# Reviewing a nanobody against a Chloroflexota NUDIX hydrolase

A tryptophan on a loop, just after an isoleucine and an arginine, marked the binding site on this NUDIX hydrolase from Chloroflexota. The site also included strands rich in valine, isoleucine and tyrosine, and a loop with neighbouring acidic residues. All structures and binding outcomes here were computed, and none was measured.

Target sequence: MNPKSDQRIDDQERYLVVPRTLVFLFDEQDRVLLLKGAENKIRWAGLYNGIGGHVERGEDIIDAAYRELQEEAGISDVDLYFCCQITIDVSEQVGVMIFVFKGDCLNHKFTESPEGTLSWVHLDEIKSKPVVEDLPVLIPLIKAHKPTSPIIVGKYRYNKNGDLETLFR

Starting nanobody: QVQLQESGGGLVQAGGSLRLSCAASGSTITLGLKGWYRQAPGKEREFVAAILSNGTTSYADSVKGRFTISRDNAKNTVYLQMNSLKPEDTAVYYCAVFFQYLPEYGYWGQGTQVTVSS

Computed backbone of the complex, before any changes:
């Protein structure tokens, strides 16, 4: 038996994580760029989130963040920096690692995509929109983060009542 | 494994009401976004309503003001109250659960038929 075959993901009961990126762009008016999922999409229809998606084979997390920003918003001329990593346990065998990026977008320009409708949302309005569940906690943390600060680490879980619990440090 | 079972469908006159239920069972039934979707004959499955664990709701424009999603976590059940039904609401209604950042790991129920006669 080849010892390296014991590391094959498809043959093992290893805890696996799906790497994803999440990008938040802020402007000088305390607004964040959010994507409202299109109603004809099966998942996330009608909910606001940041821009992101899966890290694909052959990409690092920076490649993926810029690719998603270009694909979903047509934006390529912003500097992104990695500021937060979140771990979410989904089952005994599968979880998610989210790599959160921050950037400033002062020209307010974007290109619509089939993924949904982009809009600049004022930070005071986050709780009044149908945002994905962690955004009211996550967005203020990312907004306040400075490039010289330590990377924020987060851990998400669902409790027995189905409520999302978020812990950051 | 999560298993989802819809109930409460049937035949109703236009202007009437129905209440659908979706009972969830399994080791992960309290997780994620819970929602209702529907599929009319010859059409693609479309979003109807969703509820997050914090109580945030979202509705398709076509049902807003007529349909209400709710949940009972003690019973692991999500509901869809459908009022002022129209013939165009005729469809198979599906309950679904999706994880916020892992949509490919979602679960679907078997569906329940709703038929609205004119």
């Amino acid at each position: 038996m080849n010892p390296k075959s014991d590391q094959r993901i498809d043959d093992q009961e290893r805890y696996l994580v799906v790497p994803r990126t999440l990008v938040f762009l802020f402007d000088e008016q305390d607004r964040v760029l959010l994507l409202k999922g299109a109603e004809n999409k099966i998942r996330w229809a009608g909910l606001y989130n940041g821009i992101g998606g899966h890290v694909e084979r052959g990409e690092d997390i920076i490649d993926a963040a810029y690719r998603e920003l270009q694909e979903e918003a047509g934006i390529s001329d912003v500097d992104l920096y990695f500021c937060c990593q979140i771990t979410i346990d989904v089952s005994e065998q599968v979880g998610v690692m989210i790599f959160v990026f921050k950037g400033d977008c002062l020209n307010h320009k974007f290109t619509e995509s089939p993924e949904g409708t982009l809009s600049w949302v004022h930070l005071d309005e986050i709780k009044s929109k149908p945002v994905v569940e962690d955004l009211p906690v996550l967005i203020p943390l990312i907004k306040a983060h400075k490039p010289t600060s330590p990377i924020i680490v987060g851990k998400y879980r669902y409790n027995k009542n189905g409520d999302l619990e978020t812990l950051f440090r | 494994q999560v298993q989802l079972q819809e109930s409460g469908g049937g035949l109703v006159q236009a202007g009437g009401s129905l209440r659908l239920s979706c009972a969830a069972s399994g080791s992960t039934i309290t997780l994620g976004l819970k929602g209702w979707y529907r599929q009319a004959p010859g059409k693609e499955r479309e979003f109807v309503a969703a509820i997050l664990s914090n109580g945030t709701t979202s509705y398709a424009d076509s049902v807003k003001g007529r349909f209400t999603i709710s949940r009972d976590n003690a019973k692991n059940t999500v509901y869809l109250q459908m009022n002022s039904l129209k013939p165009e609401d005729t469809a198979v209604y599906y309950c679904a659960v999706f994880f916020q950042y892992l949509p490919e790991y979602g679960y679907w129920g078997q569906g329940t038929q709703v038929t609205v006669s004119s």

In the starting model, the binder's third binding loop, CDR3, set Tyr101 and Leu102 against a hydrophobic patch formed by target Val18, Ile88, Val90, Val96 and Ile98. CDR2 met target Pro130, Val132 and Glu133, while CDR1 touched target Tyr158. The binder's framework residues Tyr37, Arg45 and Trp108 gathered around target Ile42. Each trial was made on, and compared with, the best design so far, called the working design.

## 1. T30S

On this prediction, T30S left binding about the same, and it was not kept. In CDR1, Thr30 only grazed target Tyr158, Asn159, Lys160 and Gly162. Serine did much the same, suggesting that the threonine methyl group contributed little.

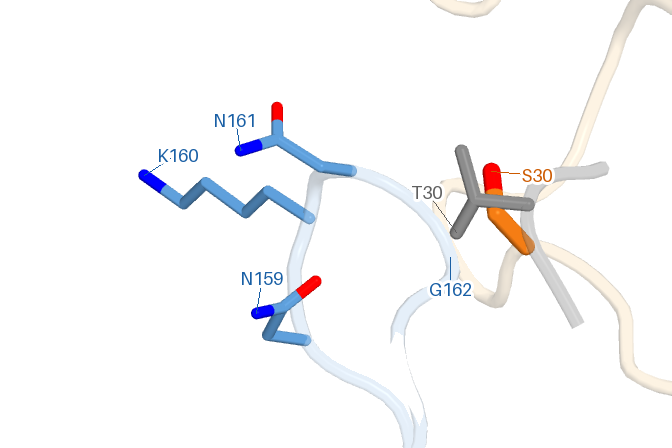
T30S near target Asn159, Lys160, Asn161 and Gly162, with the old side chain gray, the new one orange and target residues blue. Each close-up shows one of several predicted models, with close polar atoms joined by dashes; the description keeps to bonds found in a majority of the models.

## 2. E104R

E104R, applied to CDR3, yielded a looser predicted binder. Glu104 had hydrogen-bonded to target His54, whereas arginine found no lasting partner. The lost bond may explain this, as may a positive charge placed near target Arg43.

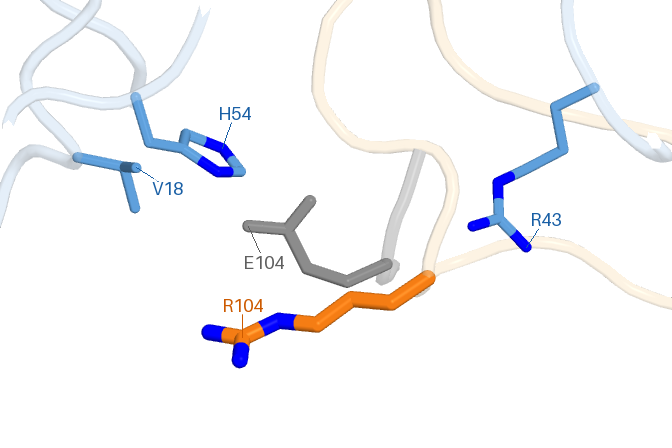
E104R with target Val18, Arg43 and His54.

## 3. S53I

With S53I, predicted affinity worsened sharply. In CDR2, Ser53 had hydrogen-bonded to target Glu133 and to the backbone of target Gly162 and Leu164. The variant could not be placed reliably, but a branched hydrocarbon plausibly suited these polar surroundings poorly.

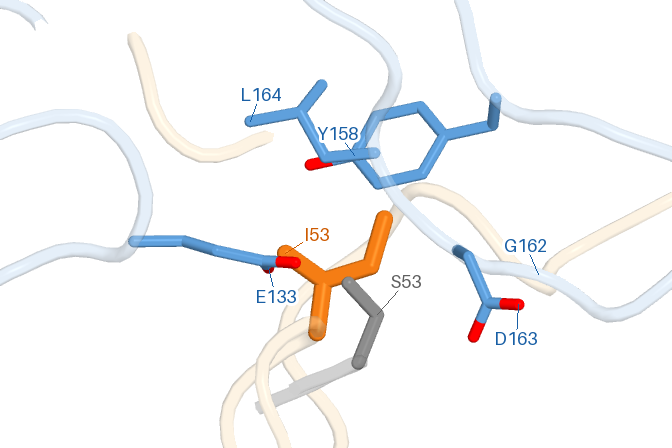
S53I laid onto the earlier design's pose, with target Glu133, Tyr158, Gly162, Asp163 and Leu164.

## 4. G32S

By this prediction, G32S made binding stronger, and it entered the working design. In CDR1, Gly32 had hardly reached target Tyr158. Serine both rested against that tyrosine and hydrogen-bonded to it, a likely source of the gain. Elsewhere, binder Gln100 gained a hydrogen bond to target Glu133, while binder Ser53 lost its bonds to that residue.

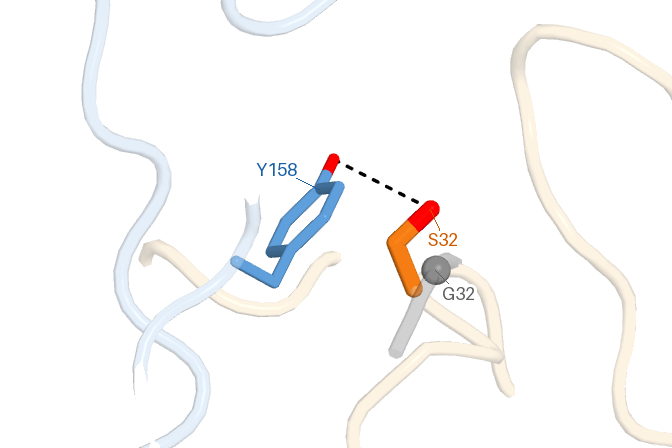
G32S beside target Tyr158.

## 5. T56S

T56S yielded a far looser binder in the model. Thr56 in CDR2 had leaned on target Pro130, and the variant had no dependable binding position. Serine keeps the hydroxyl but lacks the methyl, so nonpolar contact with the proline ring may have mattered.

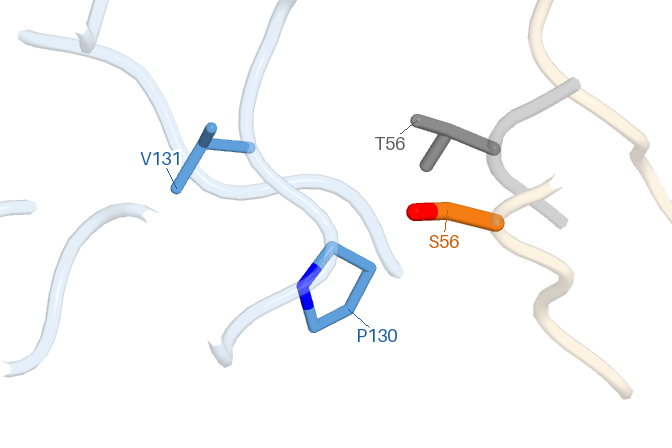
T56S with target Pro130 and Val131.

## 6. F98L

After F98L, computed affinity fell. Phe98 in CDR3 had packed against target Ile42, which leucine only brushed. The smaller side chain was still hydrophobic, but apparently lacked the reach and broad face of the ring.

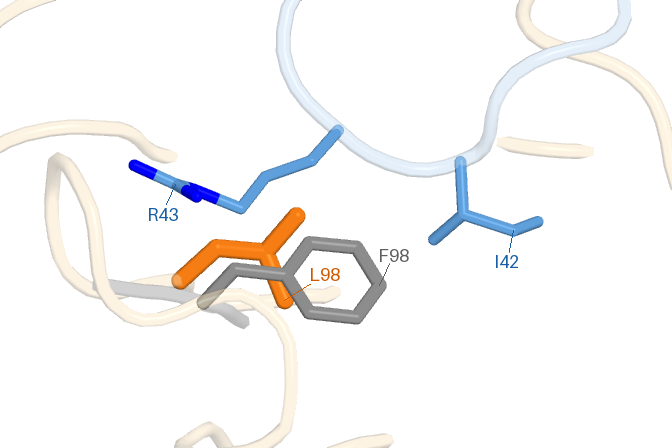
F98L with target Ile42 and Arg43.

## 7. P103G

P103G was predicted to make binding much weaker. Pro103 in CDR3 had lain against target Arg43 and Trp44, with its backbone hydrogen-bonded to Arg43. No trustworthy complex emerged for glycine, which removed the ring's packing surface and probably made the loop more flexible.

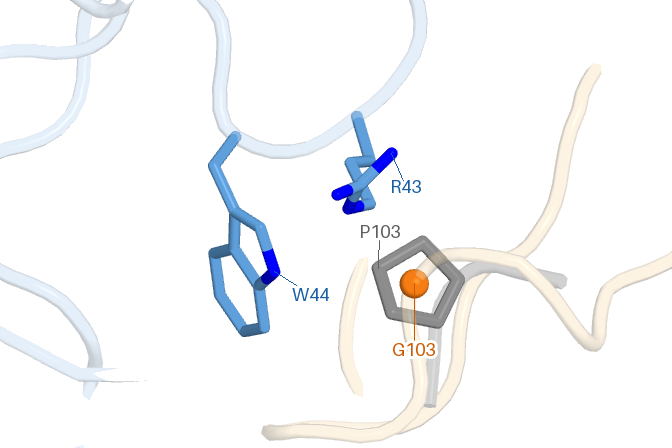
P103G with target Arg43 and Trp44.

## 8. E104F

E104F, applied to the working design, yielded a much looser predicted binder. Binder Glu104 now only skimmed target Arg43 and His54, and the variant's placement was uncertain. A nonpolar ring may have been ill suited to those polar neighbours, though such light contacts did not explain so large a drop.

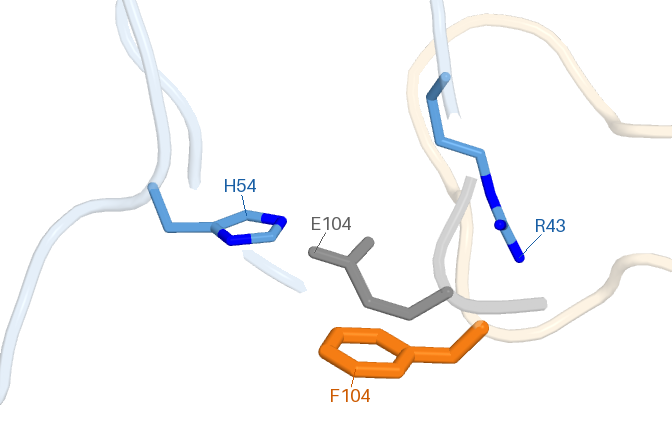
E104F with target Arg43 and His54.

## 9. E104Y

With E104Y, modelled affinity worsened greatly. Like glutamate, tyrosine scarcely met target Arg43 and His54, while binder Phe99 lost its packing against target Ile88 and Tyr158. Since arginine and phenylalanine had also lost, the position seemed to prefer a smaller, acidic side chain.

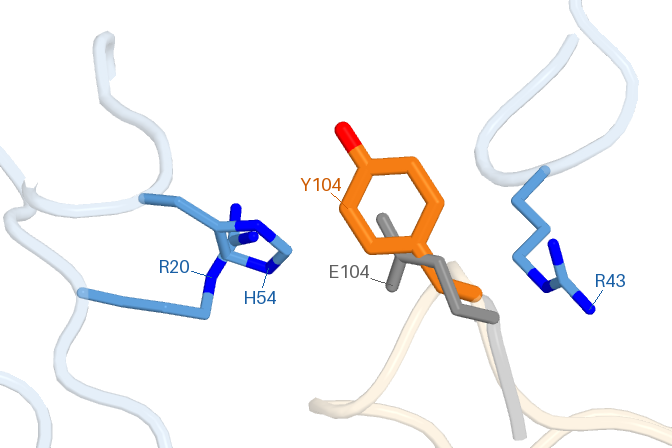
E104Y with target Arg20, Arg43 and His54.

## 10. Y101H

On this prediction, Y101H made binding far weaker. Tyr101 in CDR3 had nestled among target Ile88, Val132, Asp134, Tyr156 and Tyr158, hydrogen-bonding to the side chain and backbone of Asp134. Histidine kept Ile88 and the side-chain bond and added target Arg20 and Ile98, but lost the rest. The smaller ring probably could not span the same pocket.

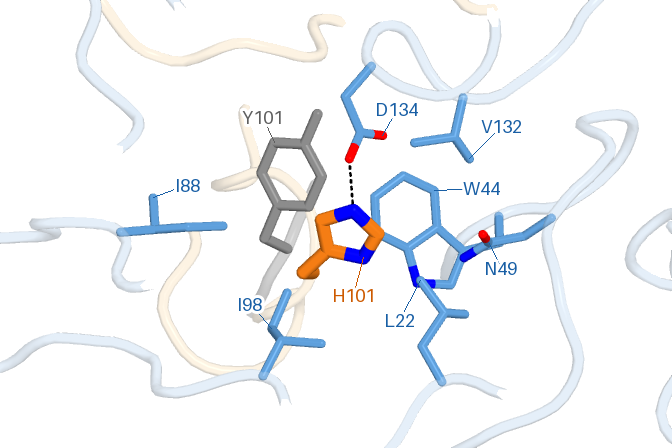
Y101H among target Trp44, Ile88, Ile98, Val132 and Asp134.

## 11. P103W

P103W yielded a looser binder in the computation. Tryptophan still covered target Arg43 and Trp44 and also reached Ile42, but the backbone hydrogen bond to Arg43 disappeared. The added surface apparently did not make up for that bond or for proline's restraint on the loop.

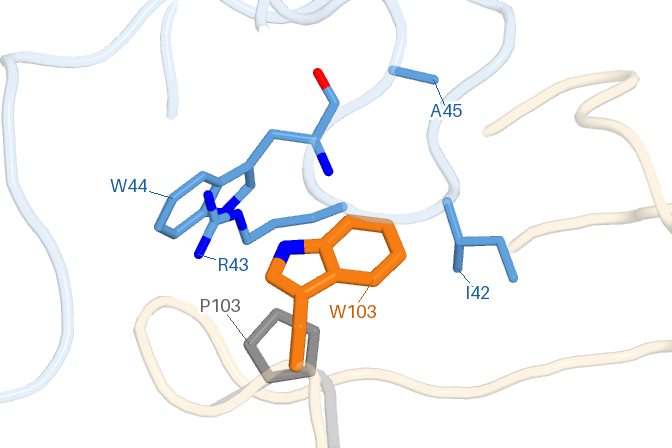
P103W with target Ile42, Arg43, Trp44 and Ala45.

## 12. Q100N

Following Q100N, predicted affinity dropped steeply. Gln100 in CDR3 had hydrogen-bonded to target Trp44, Glu133 and Tyr158, and asparagine retained only Tyr158. It offered the same amide on a chain one carbon shorter, so reach seemed to be what was missing.

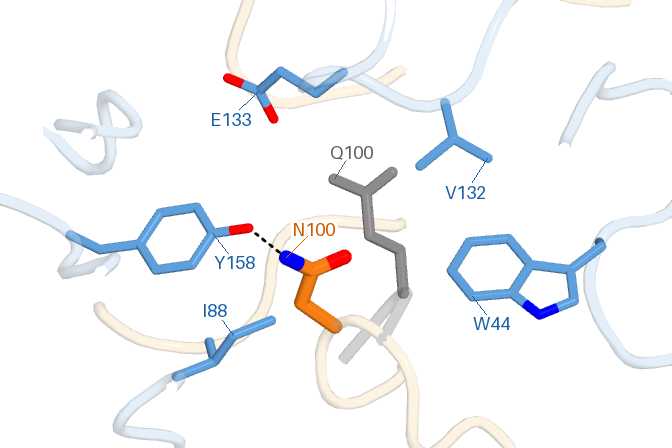
Q100N among target Trp44, Ile88, Val132, Glu133 and Tyr158.

## 13. L52F

L52F was computed to make binding much weaker. Leu52 in CDR2 had sat against target Leu47, and the variant did not settle into a credible complex. The larger, rigid ring may have crowded a space that fitted leucine.

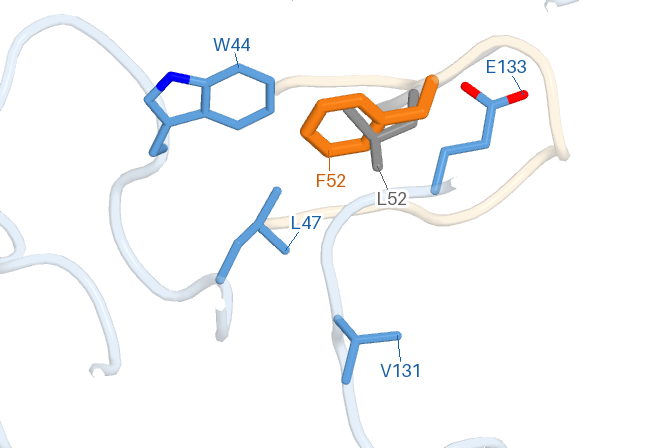
L52F with target Trp44, Leu47, Val131 and Glu133.

## 14. S53M

S53M yielded a far looser predicted binder. At this stage binder Ser53 only packed against target Tyr158, so lost hydrogen bonds were no ready explanation. Methionine, like isoleucine, left the binding position unresolved, hinting that nonpolar character, more than branching, was the problem.

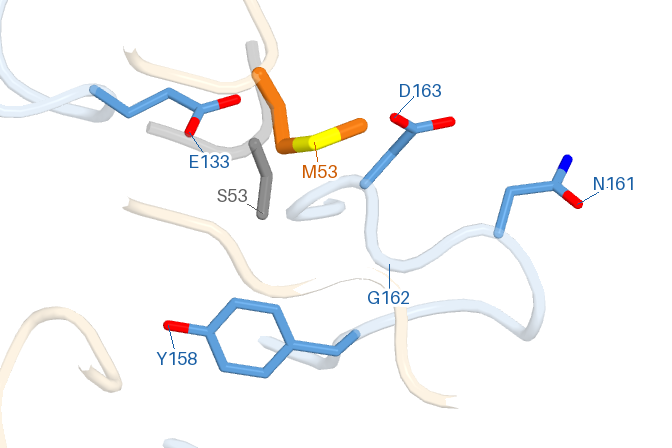
S53M with target Glu133, Tyr158, Asn161, Gly162 and Asp163.

## 15. P103L

With P103L, expected affinity worsened severely. Leucine gave no reliable structure to compare with proline's contacts on target Arg43 and Trp44. Small, medium and large replacements had all lost, which pointed to proline's backbone geometry. The contacts did not establish why tryptophan cost least.

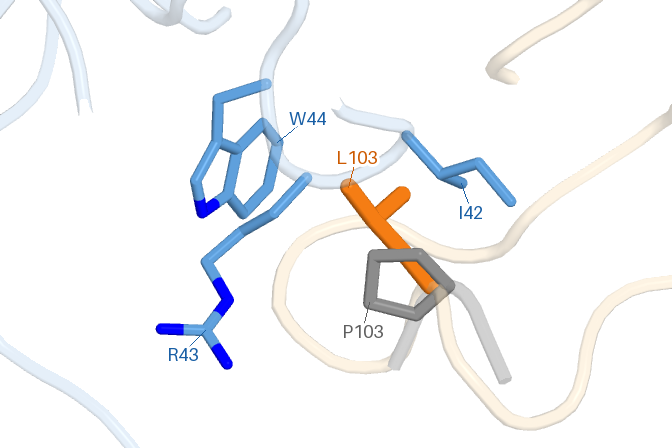
P103L with target Ile42, Arg43 and Trp44.

## 16. F99N

On this prediction, F99N made binding far stronger, and it joined G32S in the working design. Phe99 in CDR3 had packed against target Ile88, Val90 and Tyr158. Asparagine kept Val90 and hydrogen-bonded to Tyr158, as binder Gln100 lost its own bond to that tyrosine.

Binder Ser53 also regained a hydrogen bond to target Glu133, and binder Tyr101 and Leu102 reached target Leu164 and Val94, respectively. The compact amide may have both partnered the tyrosine and let neighbouring residues settle closer.

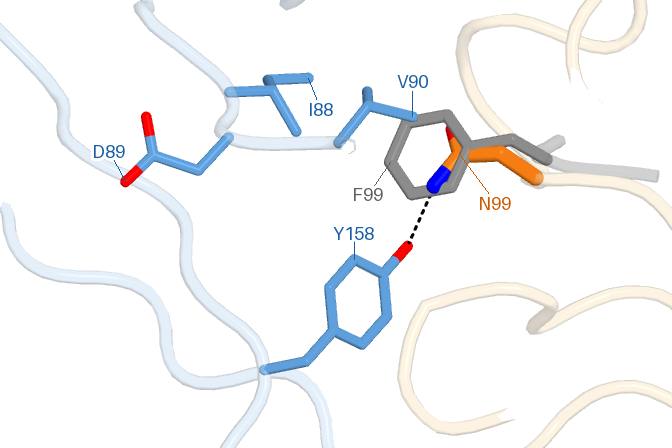
F99N with target Ile88, Asp89, Val90 and Tyr158.

## 17. S53K

S53K yielded a binder predicted to be about equivalent to the working design, and it was not carried forward. Lysine traded serine's hydrogen bond to target Glu133 for a salt bridge with target Asp163, a bond to the Asn161 backbone and contact with Gly162. Binder Ser32 lost its bond to target Tyr158, so gains and losses may have cancelled. Polarity seemed to matter more than size here, although isoleucine and methionine had been tried on earlier designs.

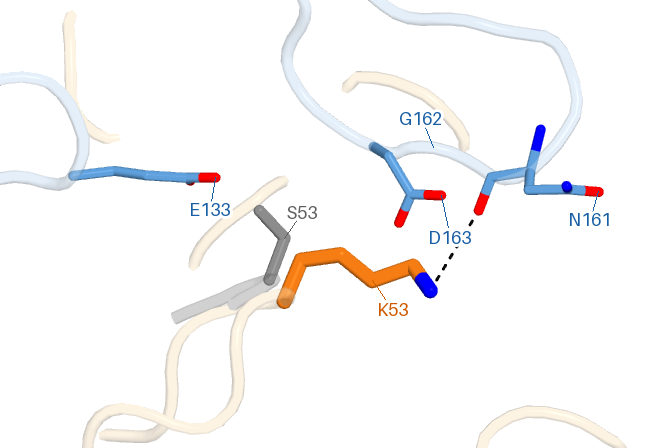
S53K with target Glu133, Asn161, Gly162 and Asp163.

## 18. S32Y

After S32Y, predicted affinity worsened greatly. Binder Ser32 had packed against and hydrogen-bonded to target Tyr158, whereas tyrosine held no consistent target contact. Binder Thr30 and Asn99 also lost their packing and hydrogen bond, respectively, with Tyr158. The ring was probably too large to put its hydroxyl where serine's had been.

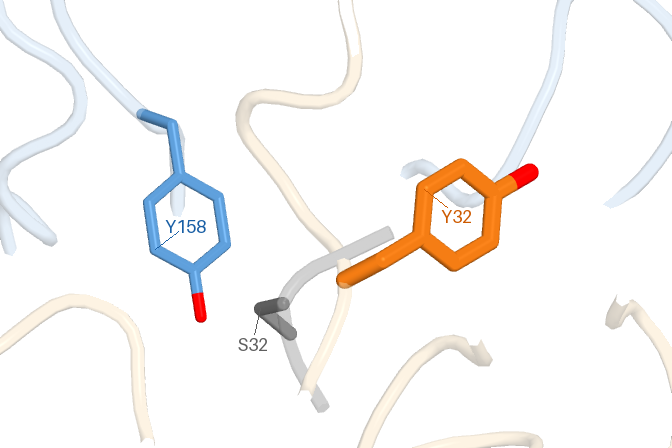
S32Y beside target Tyr158.

## The resulting design and what the target wants

The best design was G32S+F99N, predicted to bind far more strongly than the starting nanobody. Its interface was modelled with confidence, and both new residues hydrogen-bonded to target Tyr158.

Final nanobody: QVQLQESGGGLVQAGGSLRLSCAASGSTITLSLKGWYRQAPGKEREFVAAILSNGTTSYADSVKGRFTISRDNAKNTVYLQMNSLKPEDTAVYYCAVFNQYLPEYGYWGQGTQVTVSS

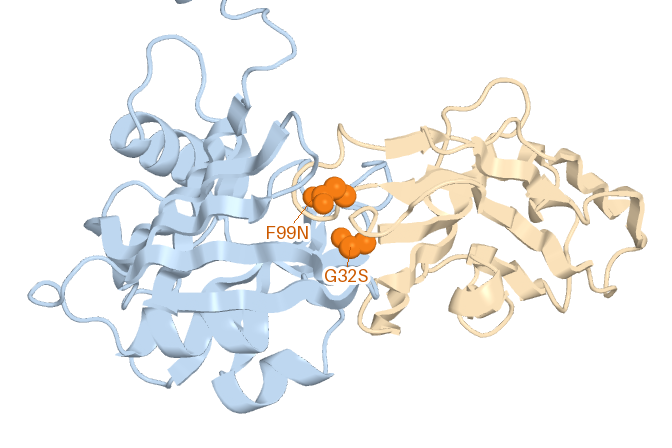
The whole final complex, with the target pale blue, the binder pale orange and the G32S+F99N side chains as orange spheres.

The predictions favored compact hydrogen-bonding partners for target Tyr158: serine at binder position 32 and asparagine at 99. In CDR3 they also favored glutamine's reach at 100 toward target Glu133, and a full tyrosine at 101 between target Ile88 and Asp134. Along the target's tryptophan loop, they preferred binder Phe98 against Ile42 and binder Pro103 against Arg43 and Trp44, with glutamate at binder position 104 near target His54.

In CDR2, the predictions favored Leu52 against target Leu47, Thr56 against target Pro130, and a polar residue, serine or lysine, at 53. CDR1 position 30 accepted threonine or serine. Binder Leu102 and the framework contacts were never varied, so their importance remained untested.

On these predictions, the binder changes to avoid were aromatic rings at 32, 52, 99 and 104, arginine at 104, nonpolar side chains at 53, and replacement of Pro103. Even conservative trimming at 56, 98, 100 or 101 lowered predicted affinity.